# Reshaping a Two-Helix Minibinder for a PTS IIA Subunit

The target was the PTS sugar transporter subunit IIA from Zoogloea, a member of a bacterial system that passes phosphate along a protein relay to incoming sugars. The binder was a 69-residue minibinder. Structures and changes in binding alike were computed with a predictive model; none was measured.

Target sequence: MISIADILLPEDILLDLDVSGATALFDQVGQVMQRWHGLPRAVVADALAQREAFGSTALGQGVAIPHGRVKGLQLTHAAYVRPRRPLPFQAPDDKPVSDFIVLLVPERATNSHLGILAGVCGLFTDPHFREALHACNDPYAIQALFRTRLAAAA

Starting binder sequence: MSRREREEERASRKREIKALKNVIRKLKIDMEEWIADVDDEEDKKEQNALKDRVLEGFRAKLRALQALD

Co-folded model of the target and the binder:
């Protein structure tokens, strides 16, 4: 079973991103996905915005999991985004969001992307994980933290 | 553990209970939406079974947190 630790690459970890809202954040994710993975920037941004329009993907406690289906995509891609300032994101607890785990999934959903979403949600229910993540400012250390904490949870 | 530490731990647990309830609600909605688009009925059954197992895992965690209160 593929986990987020298997797909979250250091180049897809965006720290201190200077954006003021969801549109700019999704555009920046699109830029990164185009640069490193060949996914069209506008298609990525539009897929994320379309899903978000149905209702916020914020979970509370400063975390959101924006996601969207991308036509033609063969494998799930992920990004982790920490904006310079937490963003208003219509969270159920009215807290701004500081941690965005972005998932881009194939249009034909499989068991693997449900498992990835569940795993991410599980990690962020643990306040110790959230604290450890916020103390990390190195993309390689952040990637390792996801891997280590998912292995411990299994 | 001091009285202040116990009070902070209890308050934190209440916030985590509320957060976990929100996670369960939102995850269920997203998984149901994804599964609704699955064309193959056998695949759909398999994904619904996975959804049920995942949600039960989170609900068990919620019950464990509530039992500490």

The site centered on a largely nonpolar patch of target helix: Leu114, Leu117, Ala118 and Cys121. Around it lay loop residues such as Leu59, Gln61 and Pro92, the strand residues His67 and Arg69, and further positive charges at Arg51, Arg108 and Arg130.

Two binder helices covered this site. On helix 1, Val23, Leu27, Met31, Trp34 and Ile35 met the nonpolar patch, while Glu16 and Asp30 formed salt bridges with target Arg130 and Arg51. On helix 2, Leu50, Val54 and Phe58 supplied more nonpolar contact.

Each edit was made on the best design so far, called the parent. A variant became the new parent only if it was predicted to bind better.

## Trial 1: Asn22Asp

Asn22Asp on the binder: predicted binding went down against the parent, which stayed in place. Position 22 sat on helix 1, where the parent's asparagine packed against target Pro92. The aspartate had no steady contact with the target. One likely reason is that a charged side chain gained nothing from a nonpolar proline. Elsewhere, the binder's Asp39 also lost its salt bridge with target Arg108, so the damage may not have been purely local.

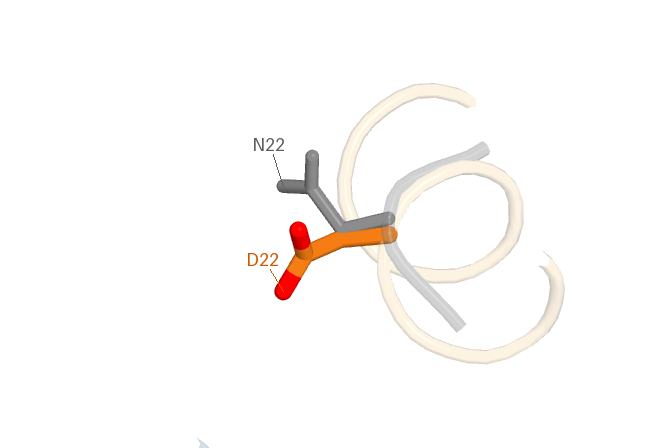
Asn22Asp on the binder, with the old side chain in gray and the new one in orange; target residues are blue in these close-ups, but none lies close enough to be drawn here. Only one of the repeated predictions is pictured each time, with dashes for its possible hydrogen bonds; the text follows the consensus of the predictions, so the two can differ.

## Trial 2: Leu20Ala

With Leu20Ala, the binder's hold on the target was predicted to loosen, and the parent was kept. Leu20, on helix 1, made only marginal contact with target Thr125, and alanine made no steady contact at all. The smaller side chain probably gave up some nonpolar surface, though such a slender contact does not fully account for the loss.

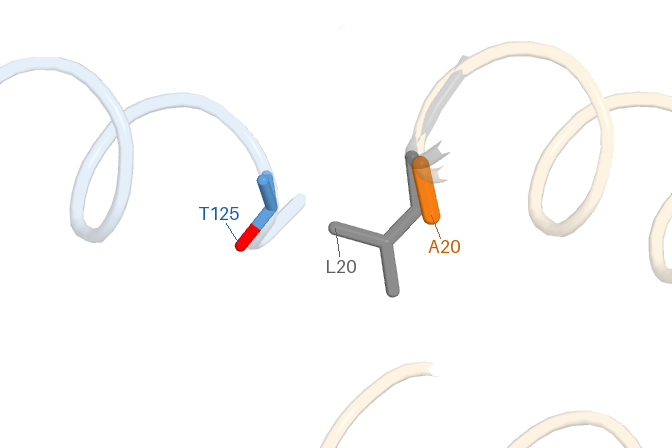
Leu20Ala on the binder, beside target Thr125.

## Trial 3: Trp34Asn

The trial of Trp34Asn gave a drop in modelled binding, so the parent did not change. Trp34, toward the end of helix 1, had packed against target His67, His113, Leu114 and Leu117. Asparagine replaced all of that with a hydrogen bond to target Arg69. The likely reason is polarity: a small polar side chain was a poor substitute for nonpolar contact beside two leucines.

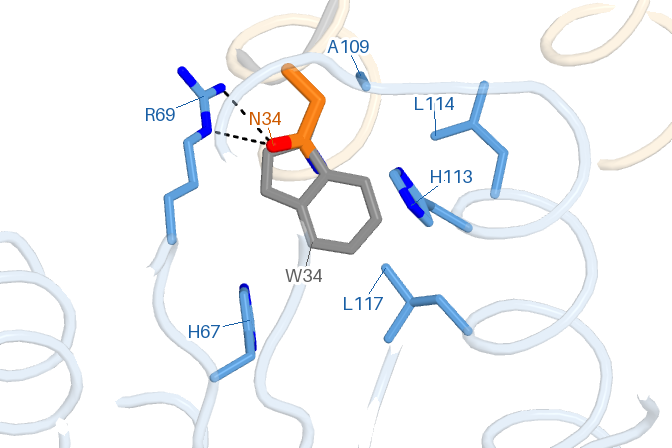
Trp34Asn on the binder, near target His67, Arg69, His113, Leu114 and Leu117.

## Trial 4: Phe58Ala

Scoring Phe58Ala suggested much poorer binding to the target, and the parent remained. Phe58 lay on helix 2, and its ring packed against target Ala118, Cys121 and Gly122. With alanine there, the model no longer placed the binder with confidence, so the variant's own contacts could not be read. The loss of a large aromatic side chain from the middle of the nonpolar patch is the probable cause.

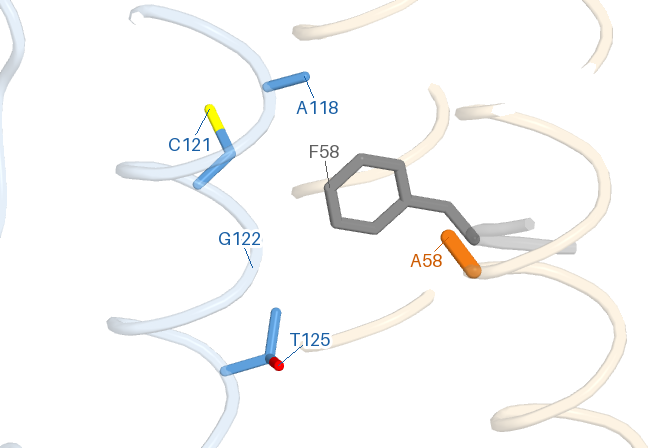
Phe58Ala on the binder, near target Ala118, Cys121, Gly122 and Thr125.

## Trial 5: Trp34Leu

Trp34Leu on the binder: predicted binding went up against the parent, and this variant became the new parent. Leucine kept the packing on target Leu114 but gave up the tryptophan's contacts with His67, His113 and Leu117. The backbone at position 34 now formed a hydrogen bond with target Arg69. A more compact side chain that was still nonpolar may have suited this spot better, which also fits the poor showing of asparagine.

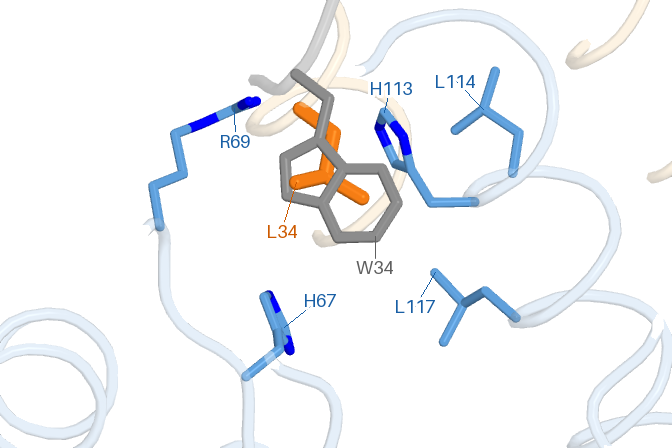
Trp34Leu on the binder, near target His67, Arg69, His113, Leu114 and Leu117.

## Trial 6: Leu20Ile

With Leu20Ile, the binder's hold was predicted to loosen greatly, and the Leu34 parent was retained. Leucine's marginal touch on target Thr125 disappeared, although the binder's Lys61 gained a hydrogen bond to that same threonine. Isoleucine is as nonpolar as leucine and much the same size, so the contacts do not explain so large a loss.

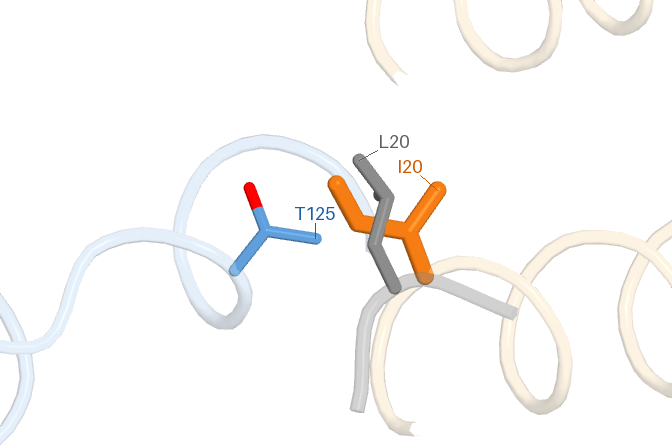
Leu20Ile on the binder, beside target Thr125.

## Trial 7: Met31Phe/Leu34Met

The trial of Met31Phe/Leu34Met gave a large drop in modelled binding, and the parent stayed. Both positions were on helix 1 and faced target Leu114. Phe31 and Met34 each still packed there, and the backbone at position 34 kept its hydrogen bond to target Arg69. The listed contacts therefore do not show what went wrong, and because the edits came together, neither can be blamed alone.

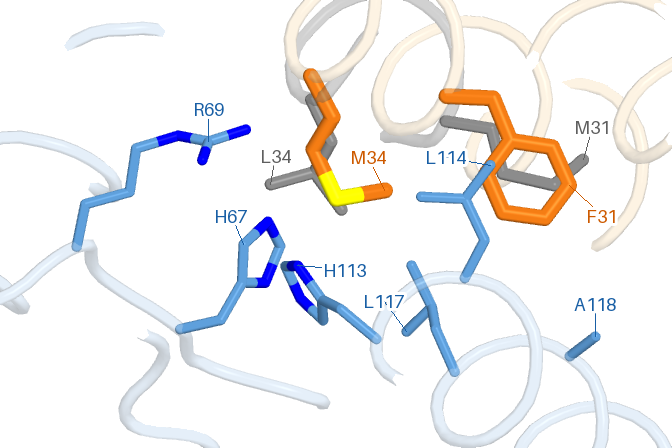
Met31Phe/Leu34Met on the binder, near target Arg69, Leu114, Leu117 and Ala118.

## Trial 8: Asn22Tyr

Scoring Asn22Tyr suggested much poorer binding to the target, leaving the parent unchanged. Tyrosine kept the packing on target Pro92 and extended it to Asp93. Meanwhile, the neighboring Lys26 lost its hydrogen bond to the backbone of target Ala58. The ring was perhaps too bulky for this edge of the site. Together with Asn22Asp, this trial showed that holding on to Pro92 was not enough by itself.

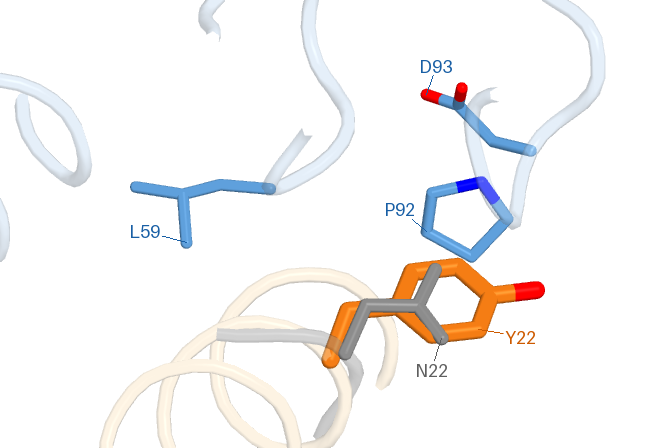
Asn22Tyr on the binder, near target Leu59, Pro92 and Asp93.

## Trial 9: Leu20Lys

Leu20Lys on the binder: predicted binding went far down against the parent, which was kept. The model gave no dependable placement for this variant, so there were no new contacts to interpret. Lysine put a positive charge where a nonpolar side chain had been, and that change of character is a plausible cause.

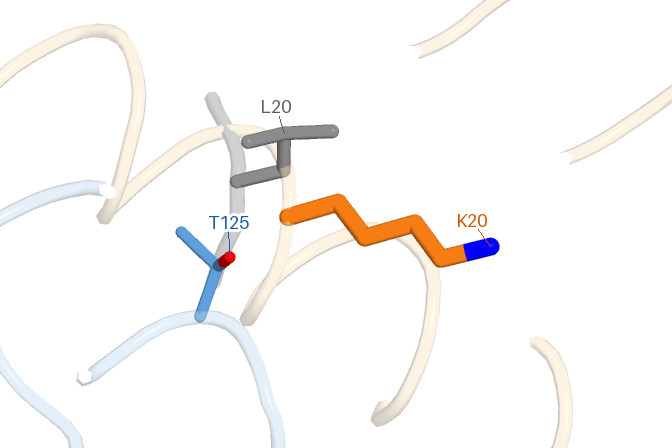
Leu20Lys on the binder, laid onto the earlier design's pose beside target Thr125.

## Trial 10: Leu50Pro

With Leu50Pro, the binder's hold on the target was predicted to loosen, and the parent held its place. Leu50, on helix 2, packed against target Leu114. Proline made only faint contact with Leu114 and Asn111. Proline also generally disrupts helices, so this edit may have cost the binder both nonpolar contact and local shape.

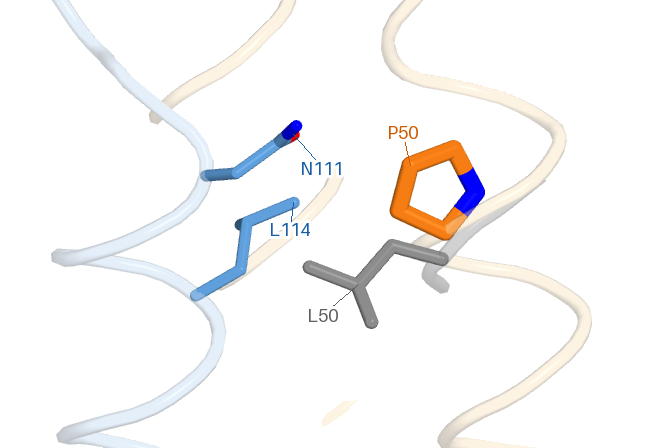
Leu50Pro on the binder, near target Asn111 and Leu114.

## Trial 11: Lys61His

The trial of Lys61His gave a large drop in modelled binding, and the parent was not replaced. Lys61, on helix 2, made only slight contact with target Thr125 in this parent. The histidine variant was not placed with confidence, so its contacts remained unknown. Histidine is shorter than lysine and usually carries less positive charge, but a contact this light cannot explain the size of the loss.

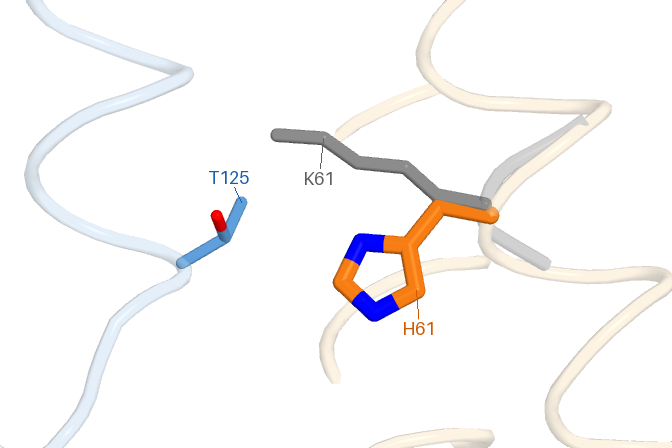
Lys61His on the binder, laid onto the earlier design's pose beside target Thr125.

## Trial 12: Gln47Phe/Leu50Val

Scoring Gln47Phe/Leu50Val suggested poorer binding to the target, so the parent stayed. Both positions were on helix 2. Gln47 had packed against target Thr110 and Leu114; Phe47 kept those contacts and added Ala109 and Asn111. Val50 still packed on Leu114, but with a smaller side chain. More contact at position 47 did not bring better predicted binding, and the pairing leaves open which edit did the harm.

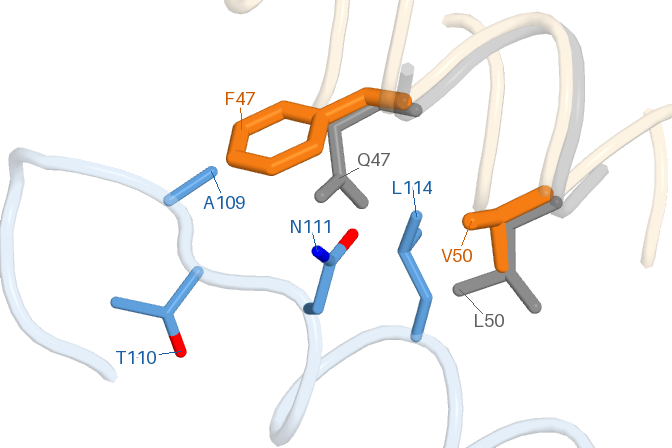
Gln47Phe/Leu50Val on the binder, near target Ala109, Thr110, Asn111 and Leu114.

## Trial 13: Asp30Tyr

Asp30Tyr on the binder: predicted binding was about level with the parent, so the edit was not carried forward. Asp30, on helix 1, had formed a salt bridge with target Arg51 and packed against His67. Tyrosine gave up the salt bridge, packed on Thr57, Ile65 and His67, and formed hydrogen bonds to the backbone of Ser56 and Thr57. The new aromatic contact may simply have offset the lost charge pairing.

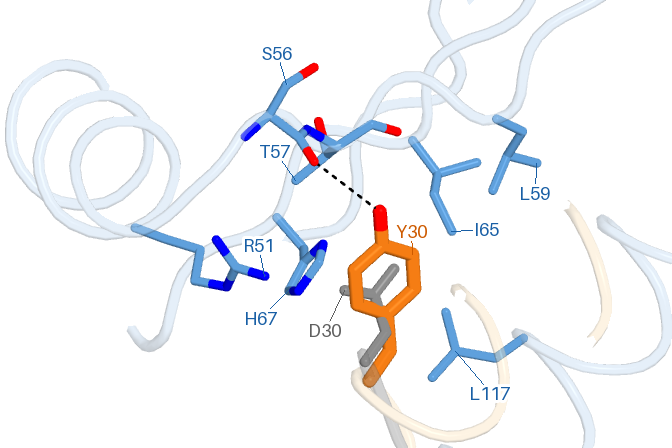
Asp30Tyr on the binder, near target Arg51, Ser56, Thr57, Ile65 and His67.

## Trial 14: Asp30Trp/Gln47Leu

With Asp30Trp/Gln47Leu, the binder's hold was predicted to tighten, and this variant became the new parent. Trp30 gave up the salt bridge with target Arg51 but packed against Thr57, Leu59, Ile65, His67 and Leu117. Leu47 packed against Ala109, Thr110, Asn111 and Leu114. Both edits put nonpolar surface against largely nonpolar surroundings, a likely source of the gain, but their separate shares are unknown.

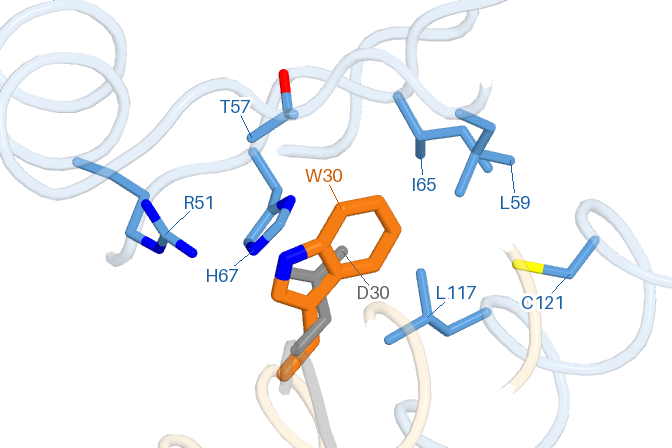
Asp30Trp/Gln47Leu on the binder, centered on position 30 near target Arg51, Thr57, Leu59, Ile65, His67 and Leu117.

## Trial 15: Glu33Asp/Phe58Gln

The trial of Glu33Asp/Phe58Gln gave a drop in modelled binding, and the parent was kept. On helix 1, Glu33 had formed a salt bridge with target Arg51, which the shorter aspartate lost; the backbone hydrogen bond to Arg69 survived. On helix 2, Phe58 had packed on Cys121, Gly122 and Thr125, but Gln58 only grazed the last two. Lost charge pairing and lost aromatic contact could each have contributed, and the trial does not separate them.

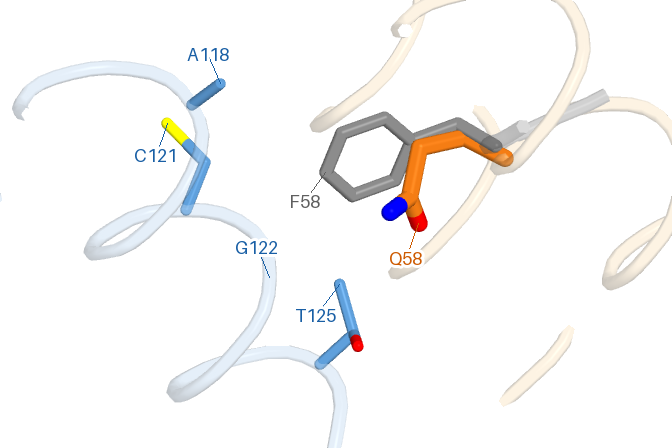
Phe58Gln, from the Glu33Asp/Phe58Gln pair on the binder, near target Ala118, Cys121, Gly122 and Thr125.

## Trial 16: Ala19Phe

Scoring Ala19Phe suggested better binding to the target, and the variant became the new parent. Ala19, on helix 1, had packed only against target Gln61. Phenylalanine kept that contact and added Leu59, Gly60 and Phe124. The larger aromatic side chain probably helped by covering more nonpolar surface here.

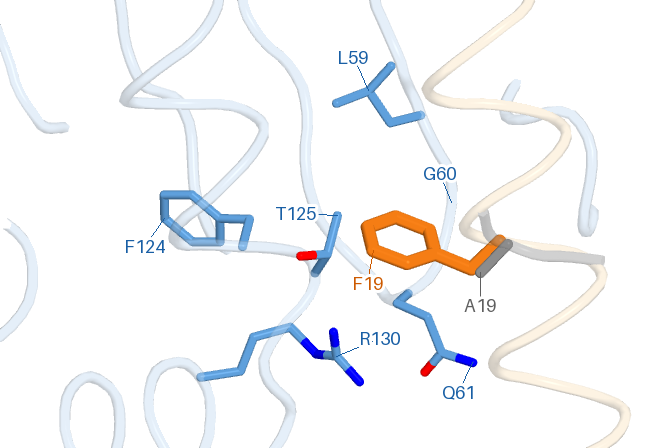
Ala19Phe on the binder, near target Leu59, Gly60, Gln61 and Phe124.

## The Final Design

The best design overall was the Ala19Phe variant, which also carried Asp30Trp, Trp34Leu and Gln47Leu. Its binding was predicted to be far better than that of the starting design, with a confidently modelled interface.

Final binder sequence: MSRREREEERASRKREIKFLKNVIRKLKIWMEELIADVDDEEDKKELNALKDRVLEGFRAKLRALQALD

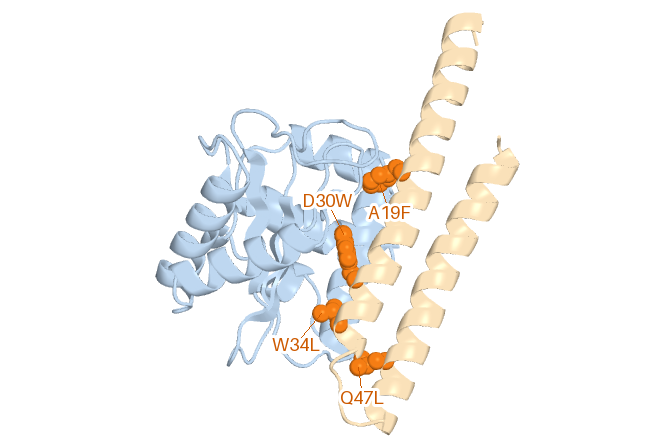
The whole final complex, with the target in pale blue, the binder in pale orange, and the side chains that differ from the start as orange spheres.

## What This Target Wants from a Binder

The predictions favored a broad nonpolar face across both helices. On helix 2, position 58 called for a large aromatic side chain against Cys121 and Gly122: alanine was much worse, and glutamine also fell short, though alongside another edit. Position 50 favored leucine over proline; valine there was tested only with a change at 47. Leucine at 47 belonged to a successful pair, whereas phenylalanine belonged to an unsuccessful one, so neither can be judged alone.

On helix 1, phenylalanine at 19 was favored for reaching Leu59 and Phe124. Tryptophan at 30 looked promising for the pocket around Ile65 and His67, but its gain came jointly with Leu47, and tyrosine there made little difference. Position 34 favored leucine over both tryptophan and asparagine. Position 20 favored leucine over every alternative tried, even the similar isoleucine, for reasons the contacts did not reveal.

Charge appeared most useful at the rim. In the final model, Glu16 paired with Arg130, Glu33 with Arg51, and Asp37 with Arg69, though none of these was tested by an edit of its own. Lys61 was best left alone, as was Asn22, where both a negative charge and a bulky ring were predicted to hurt. Arg15 sat near the like-charged Lys95, a possible weakness that no edit explored.

The predictions advised against polar or shrunken side chains over the nonpolar patch, and against assuming that more contact always means tighter binding.